Substitutions in a nanobody against a Haemophilus DUF1643 protein

The target is a DUF1643 domain-containing protein from Haemophilus, possibly just one domain of it. The site consists mainly of a helix face, a neighboring strand and the loop that follows that strand.

Target sequence: MEYLIDVYLTDAENNYRYALGSQSEKTLFVIGLNPSTACDKTPDNTIRKVMGLAEYNGYTSFIMLNLYPKRDTYPDDLPDEADKKILEENLSIIYELIKKEKKANILLAWGNNIFSRAYLLDSIKMIYKKLESCNPNWFQVGTLTKRGQPRHPLYVSYQAFTPIDMDDYLKTL

Starting nanobody: QLQLVESGGGLVQAGGSMRLSCAASRNIDFFTVGWHRQAPGKQRELVAKILVSVTNYADSVKGRFTISRDNTKNTVYLQMNSLKVEDTAVYYCAAYSLQTHETYWGQGTQVTVSS

The predicted pose of the binder on its target:
Amino acid sequence: MEYLIDVYLTDAENNYRYALGSQSEKTLFVIGLNPSTACDKTPDNTIRKVMGLAEYNGYTSFIMLNLYPKRDTYPDDLPDEADKKILEENLSIIYELIKKEKKANILLAWGNNIFSRAYLLDSIKMIYKKLESCNPNWFQVGTLTKRGQPRHPLYVSYQAFTPIDMDDYLKTL
Amino acid sequence: QLQLVESGGGLVQAGGSMRLSCAASRNIDFFTVGWHRQAPGKQRELVAKILVSVTNYADSVKGRFTISRDNTKNTVYLQMNSLKVEDTAVYYCAAYSLQTHETYWGQGTQVTVSS
């Protein structure tokens, strides 16, 4: 899979990245924790792994999304509280991208760091509720972590995606 | 390129209502579109903005003004109610692309609120 970006949604100051990737007839949507350094010209290690996982599973493009769009290499440096408007904008952008698909395929990929901030847990609950009418397919790589979370792409080998029961998953949060 | 055409301005008595329109020359789904105003001798200020469905308002207009959009017409509206003399200004539509990071401005429309 070549790194060709036609969806790159950021703020003017490049503090927030809402989406990164491209659309095709077979697009994998991926929800990570938050964006790091990848941009429209240069992937990071997480994005390279996402591209490999997508290709291994027969996808021709990917769109990277996040629970919170604040750029940071280290999740521990995320703000203690979310900007409510940024959370709402992120949710709305995810919805607009997903609703264009007949039945979107969504890989969950945030790892255990979802526990670092309460608003990350709130974010996935809001996303799931907002996407109910779109009825997407929800996936993980392999099995959940020992703490019950979808695995981060850097810590998995290339393998087939596994469906996840989101109602059961969300009860554990 | 994106062109923005404002309409709907004019003269209105205080307490009245007016609706401004900003017609875009193409799809604006991933643009932050807003209304700014500039009164004589003052700096241009943000009045309201919308990104997808998320709205923001200046404190001076909260509860009186409503920003909305019609995706089928690529048009953003500013409904202005309970108008005050201090709302008198040239109102400009602006659109910021989340994709290209470019900002586009309309030519402005005059709103005059008489006492």

All structures and changes in binding here are computed predictions, not laboratory measurements. Numbering is sequential along each chain and follows no antibody scheme.

At the start, the nanobody's first binding loop, CDR1, sets F30 among the target's L9, I93, E96 and L97. CDR2 follows the target helix from K85 to E96, while CDR3 meets the strand and loop from D6 to A12. Each round is compared with the baseline, the best design so far.

Round 1. H101R, in CDR3, comes out ahead in the prediction. The histidine lies against the target's Y8 and T10 and hydrogen-bonds to T10. Arginine gives up T10, keeps Y8 and forms a salt bridge with the target's D40, so its length and positive charge probably explain the gain. R101 enters the baseline.

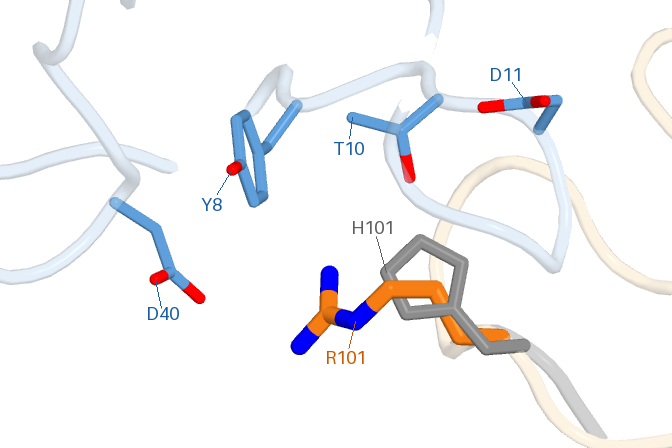
H101R, with the old side chain in gray, the new one in orange, and target residues Y8, T10, D11 and D40 in blue. In every panel, a dashed line is a polar contact in that particular model; a bond that most other predictions lack is treated as absent in the text.

Round 2. With Y96W in CDR3, computed binding goes down sharply. Tyrosine rests on the target's D11 and A12 and hydrogen-bonds to the backbone from T10 to A12, whereas tryptophan holds no lasting contact. The larger ring lacks the hydroxyl and may fit this loop poorly. The baseline keeps Y96.

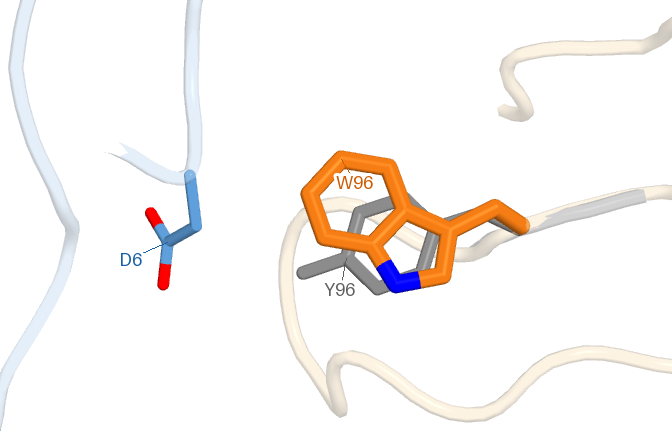
Y96W, with the old binder superimposed on the new pose and target residue D6 drawn.

Round 3. T32V, in CDR1, is computed to be unfavorable and is dropped. Neither side chain steadily touches the target. Elsewhere, the binder's S53 gains a hydrogen bond to the target's S92, while the binder's Q99 loses its bond to the target's D6 backbone. The effect seems indirect, and these contacts do not clearly explain it.

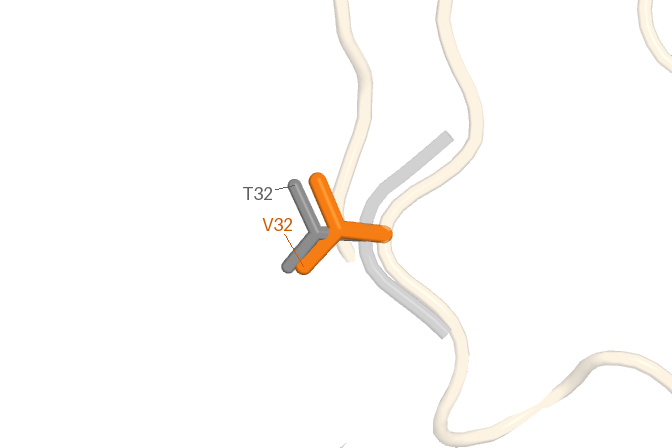
T32V, with no target residue near enough to be drawn.

Round 4. L51D and V54I, both in CDR2, come out far behind in the prediction. In the baseline, L51 leans on the target's E89, and V54 on K85, E88 and E89. The variant cannot be placed reliably, so its contacts are unknown. An aspartate could be repelled by E89, or the larger isoleucine could crowd the helix. Neither is kept.

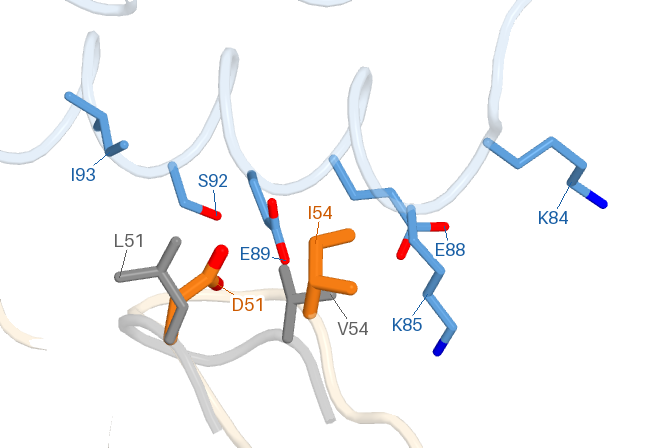
L51D and V54I, with the variant superimposed on the earlier pose beside target residues including K85, E88 and E89.

Round 5. Together, Y96L and R101G in CDR3 are predicted to be severely damaging. Neither new residue engages the target, so the tyrosine's hold on T10 to A12 disappears along with the arginine's contacts to Y8 and D40. Losing both footholds is a plausible cause, though their shares cannot be separated. The baseline stands.

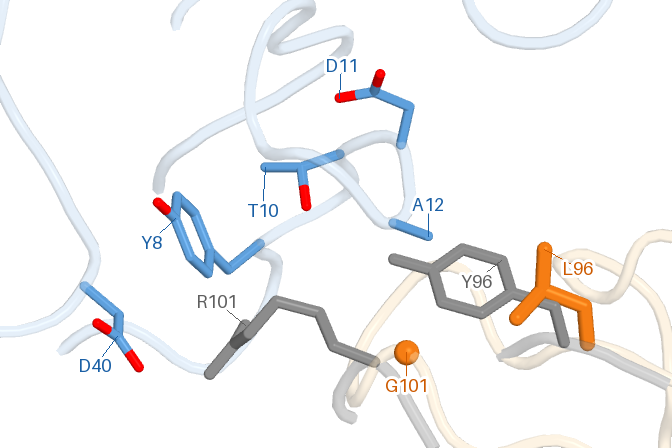
Y96L and R101G with target residues Y8, T10, D11, A12 and D40.

Round 6. Computed binding goes far down with F30M in CDR1 and Q99N in CDR3. Methionine retains the phenylalanine's contacts with the target's L9, I93 and E96 but misses L97. The shorter amide at 99 bonds to the target backbone at Y8 instead of D6. A flexible chain may fill this largely hydrophobic patch less well than a ring, but either substitution could be responsible. Both are discarded.

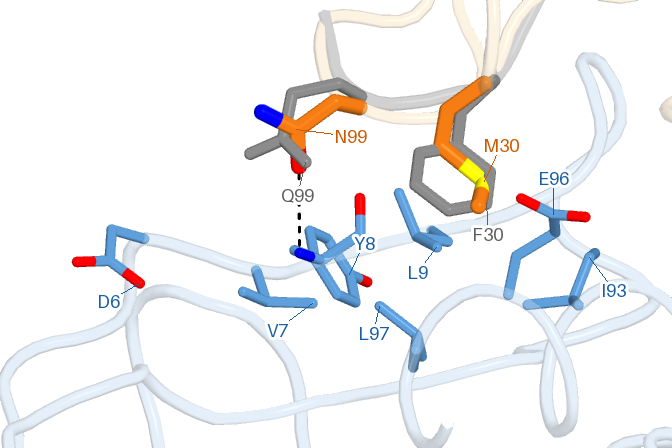
F30M and Q99N with target residues D6 to L9, I93, E96 and L97.

Round 7. S53D, in CDR2, is predicted to be advantageous. The baseline serine only grazes the target's S92, while aspartate hydrogen-bonds to it. A carboxylate reaches a little farther and readily accepts a bond from a hydroxyl, which may steady this contact with the helix. D53 joins R101 in the baseline.

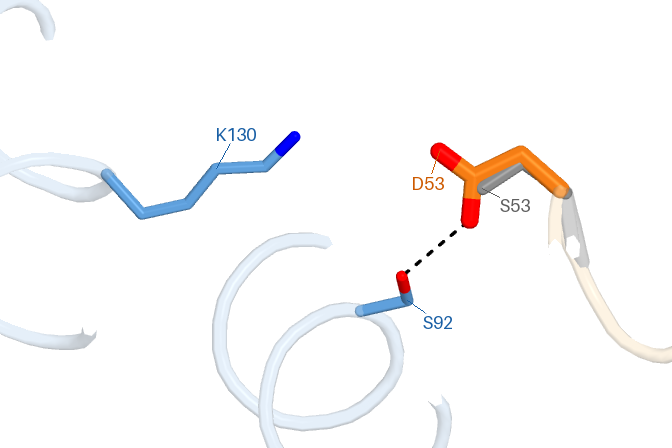
S53D with target residues S92 and K130.

Round 8. L51N in CDR2 and Y96H in CDR3 come out behind in the prediction. Asparagine stays against the target's E89 and adds a hydrogen bond to it. Histidine holds A12 but loses the tyrosine's contacts with T10 and D11, and the binder's L98 leaves the target's Y18. The added bond apparently does not make up for the other changes, and the pair is dropped.

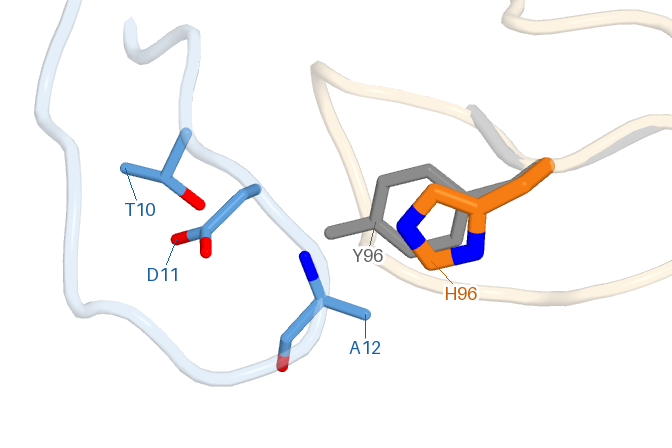
Y96H with target residues T10, D11 and A12.

Round 9. The CDR3 pair Y96S and L98I is computed to be strongly unfavorable. Serine loses the tyrosine's contacts with the target loop. Isoleucine preserves the backbone bond to the target's T10 but trades Y18 for I93, while the binder's R101 shifts from Y8 toward T10 to A12. Either the missing ring or the altered branching at 98 could be costly. The baseline is unchanged.

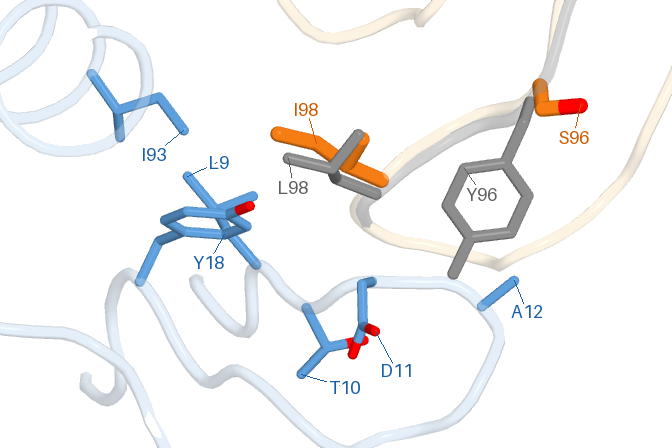
Y96S and L98I with target residues L9 to A12, Y18 and I93.

Round 10. With N56W in CDR2 and L98M in CDR3, computed binding goes down. Tryptophan loses the asparagine's contact with the target's K85. Methionine keeps the leucine's partners, L9, T10 and Y18, and adds I93, while the binder's D29 no longer sits near the like-charged target residue E96. These contacts offer no clear explanation. Neither substitution is retained.

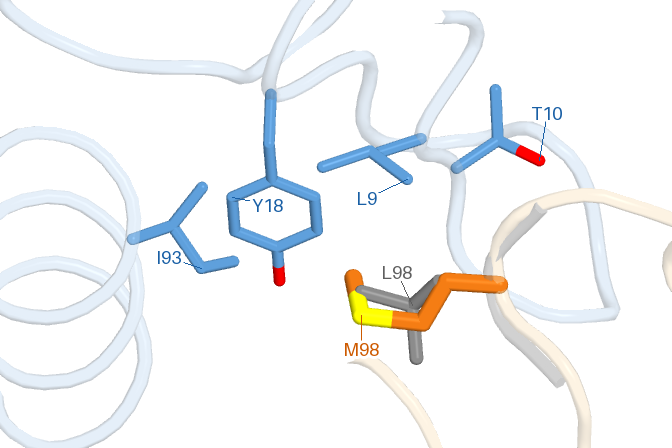
L98M with target residues L9, T10, Y18 and I93.

Round 11. With D29L in CDR1 and Y96I in CDR3, computed binding goes up. Leucine removes a negative charge beside the target's E96 and rests against that residue. Isoleucine has no stable target contact, but the binder's R101 now bonds to T10 and covers D11 and A12, the tyrosine's former partners. Relief of repulsion and this takeover may both contribute. Both substitutions enter the baseline.

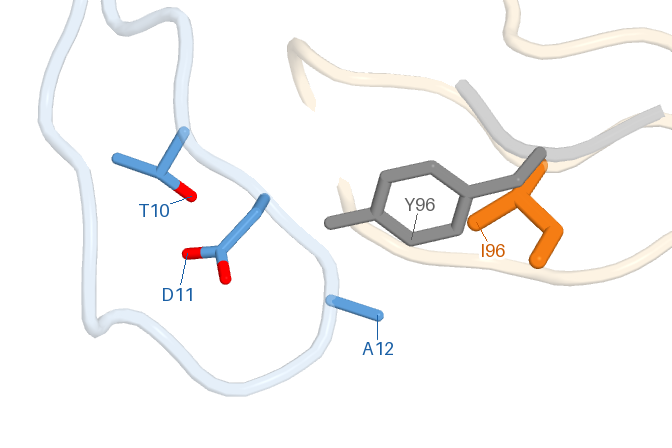
Y96I with target residues T10, D11 and A12.

Round 12. L51M and V52A, in CDR2, are predicted to be highly damaging. Methionine keeps the target's E89 and also reaches I93. Where valine sits against S92 and E96, however, alanine merely brushes S92, and the binder's D53 loses its bond to that serine. Valine may help seat the loop on the helix, though the pair does not isolate it. Both are set aside.

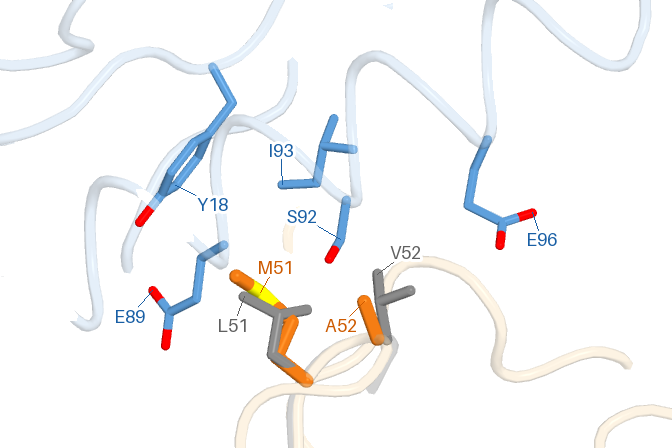
L51M and V52A with target residues Y18, E89, S92, I93 and E96.

Round 13. L98H, in CDR3, comes out far behind in the prediction. Histidine keeps the target's L9 and the backbone pairing with T10, even adding a hydrogen bond there. It loses Y18, however, and the binder's R101 comes off the target's Y8. The L9 and Y18 surface seems to prefer leucine's nonpolar shape to a polar ring, and L98 stays.

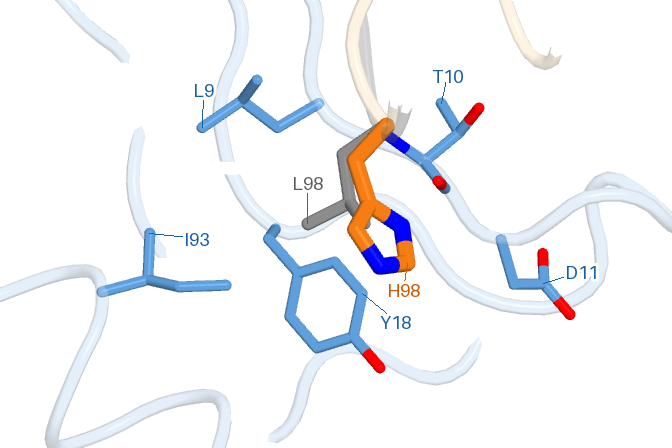
L98H with target residues L9, T10, D11, Y18 and I93.

Round 14. N56S, in CDR2, is predicted to be tolerated, with essentially no change. Asparagine lies against the target's K85, which the smaller serine hardly reaches, suggesting that this contact contributes little. The baseline keeps N56.

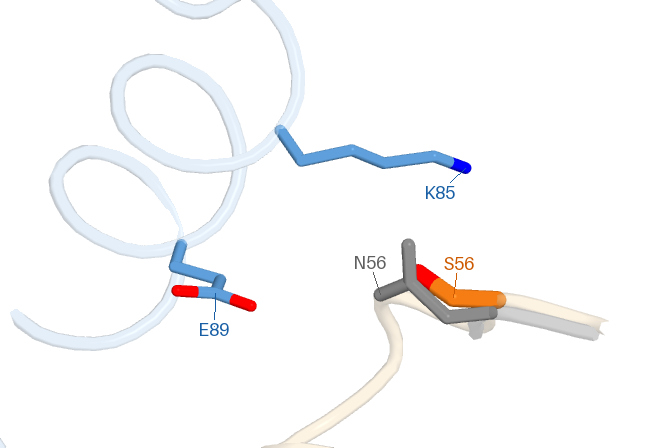
N56S with target residues K85 and E89.

Round 15. I96Y and Q99S, in CDR3, are computed to be unfavorable. Tyrosine recovers its contacts with the target's T10 to A12, but the binder's R101 loses its T10 bond and its hold on D11 and A12. Serine lacks the glutamine's bond to the target's Y8 backbone and only skims Y8 and L9. Tyrosine and arginine may compete for the loop, leaving little to offset the shorter residue at 99. The baseline stands.

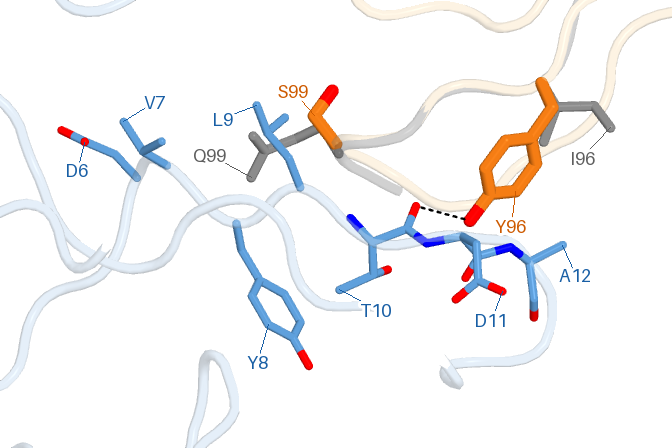
I96Y and Q99S with target residues D6 to A12.

Round 16. N56W alone, in CDR2, leaves computed binding about level and is not adopted. The contact with the target's K85 vanishes, again at no evident cost. This points toward L98M as the liability in round 10, although the baseline has since changed.

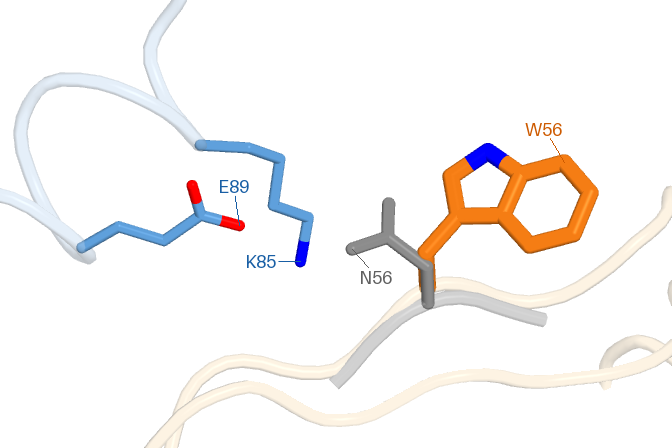
N56W with target residues K85 and E89.

Round 17. S97D and Q99N, in CDR3, are predicted to be damaging. Position 97 has no persistent target contact before or after. Asparagine keeps L9 and the bond to the target's Y8 backbone but no longer lies against Y8. Shorter reach may matter, as may the new charge within CDR3. Neither is carried forward.

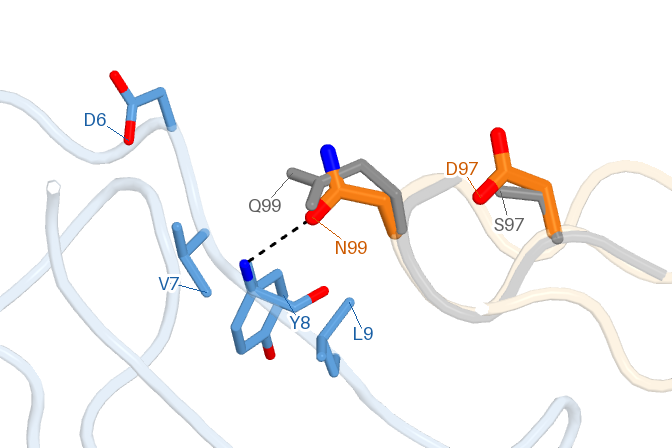
S97D and Q99N with target residues D6, V7, Y8 and L9.

Round 18. D53G in CDR2 and R101K in CDR3 come out behind in the prediction. Glycine cannot make the side-chain bond to the target's S92, and nearby CDR2 contacts shift. Lysine retains the target's T10 and A12 but not Y8 or D11, perhaps because it lacks arginine's broad, flat tip. Either loss could account for the result, and the baseline stays.

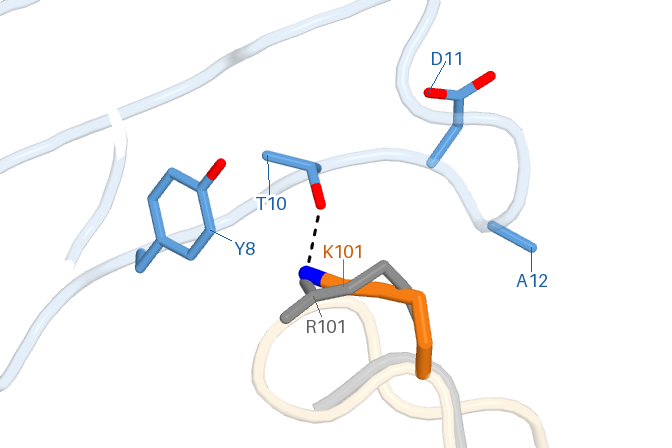
R101K with target residues Y8, T10, D11 and A12.

The best design carries D29L, S53D, Y96I and H101R. It comes out far ahead of the starting nanobody in the prediction, and its interface is modelled with confidence.

Final nanobody: QLQLVESGGGLVQAGGSMRLSCAASRNILFFTVGWHRQAPGKQRELVAKILVDVTNYADSVKGRFTISRDNTKNTVYLQMNSLKVEDTAVYYCAAISLQTRETYWGQGTQVTVSS

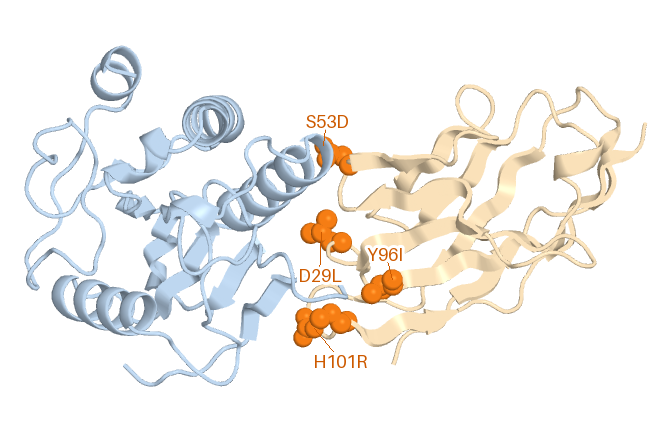
The final complex, with the target in pale blue, the binder in pale orange and the side chains that differ from the start as orange spheres.

Along the target helix, the predictions favor mostly nonpolar binder residues: L29 against E96, the F30 ring among L9, I93 and L97, and L51, V52 and V54 along the helix face. A hydrogen-bond acceptor, D53, suits the target's S92, and the binder's T55 backbone bonds to K85. Position 56 tolerates both small and large side chains.

On the strand and loop, they favor leucine at 98 against the target's L9 and Y18, a long amide at 99 reaching Y8, and arginine at 101 spanning Y8 and T10 to A12. The target loop is covered by Y96 or R101 in every baseline, though covering it is not sufficient.

The predictions argue against tryptophan at 96, histidine at 98 and valine at 32. With less certainty, because the evidence comes from paired substitutions, they also discourage acidic residues facing the target's E89 or E96, losing the ring at 30, and shorter side chains at 52 or 99.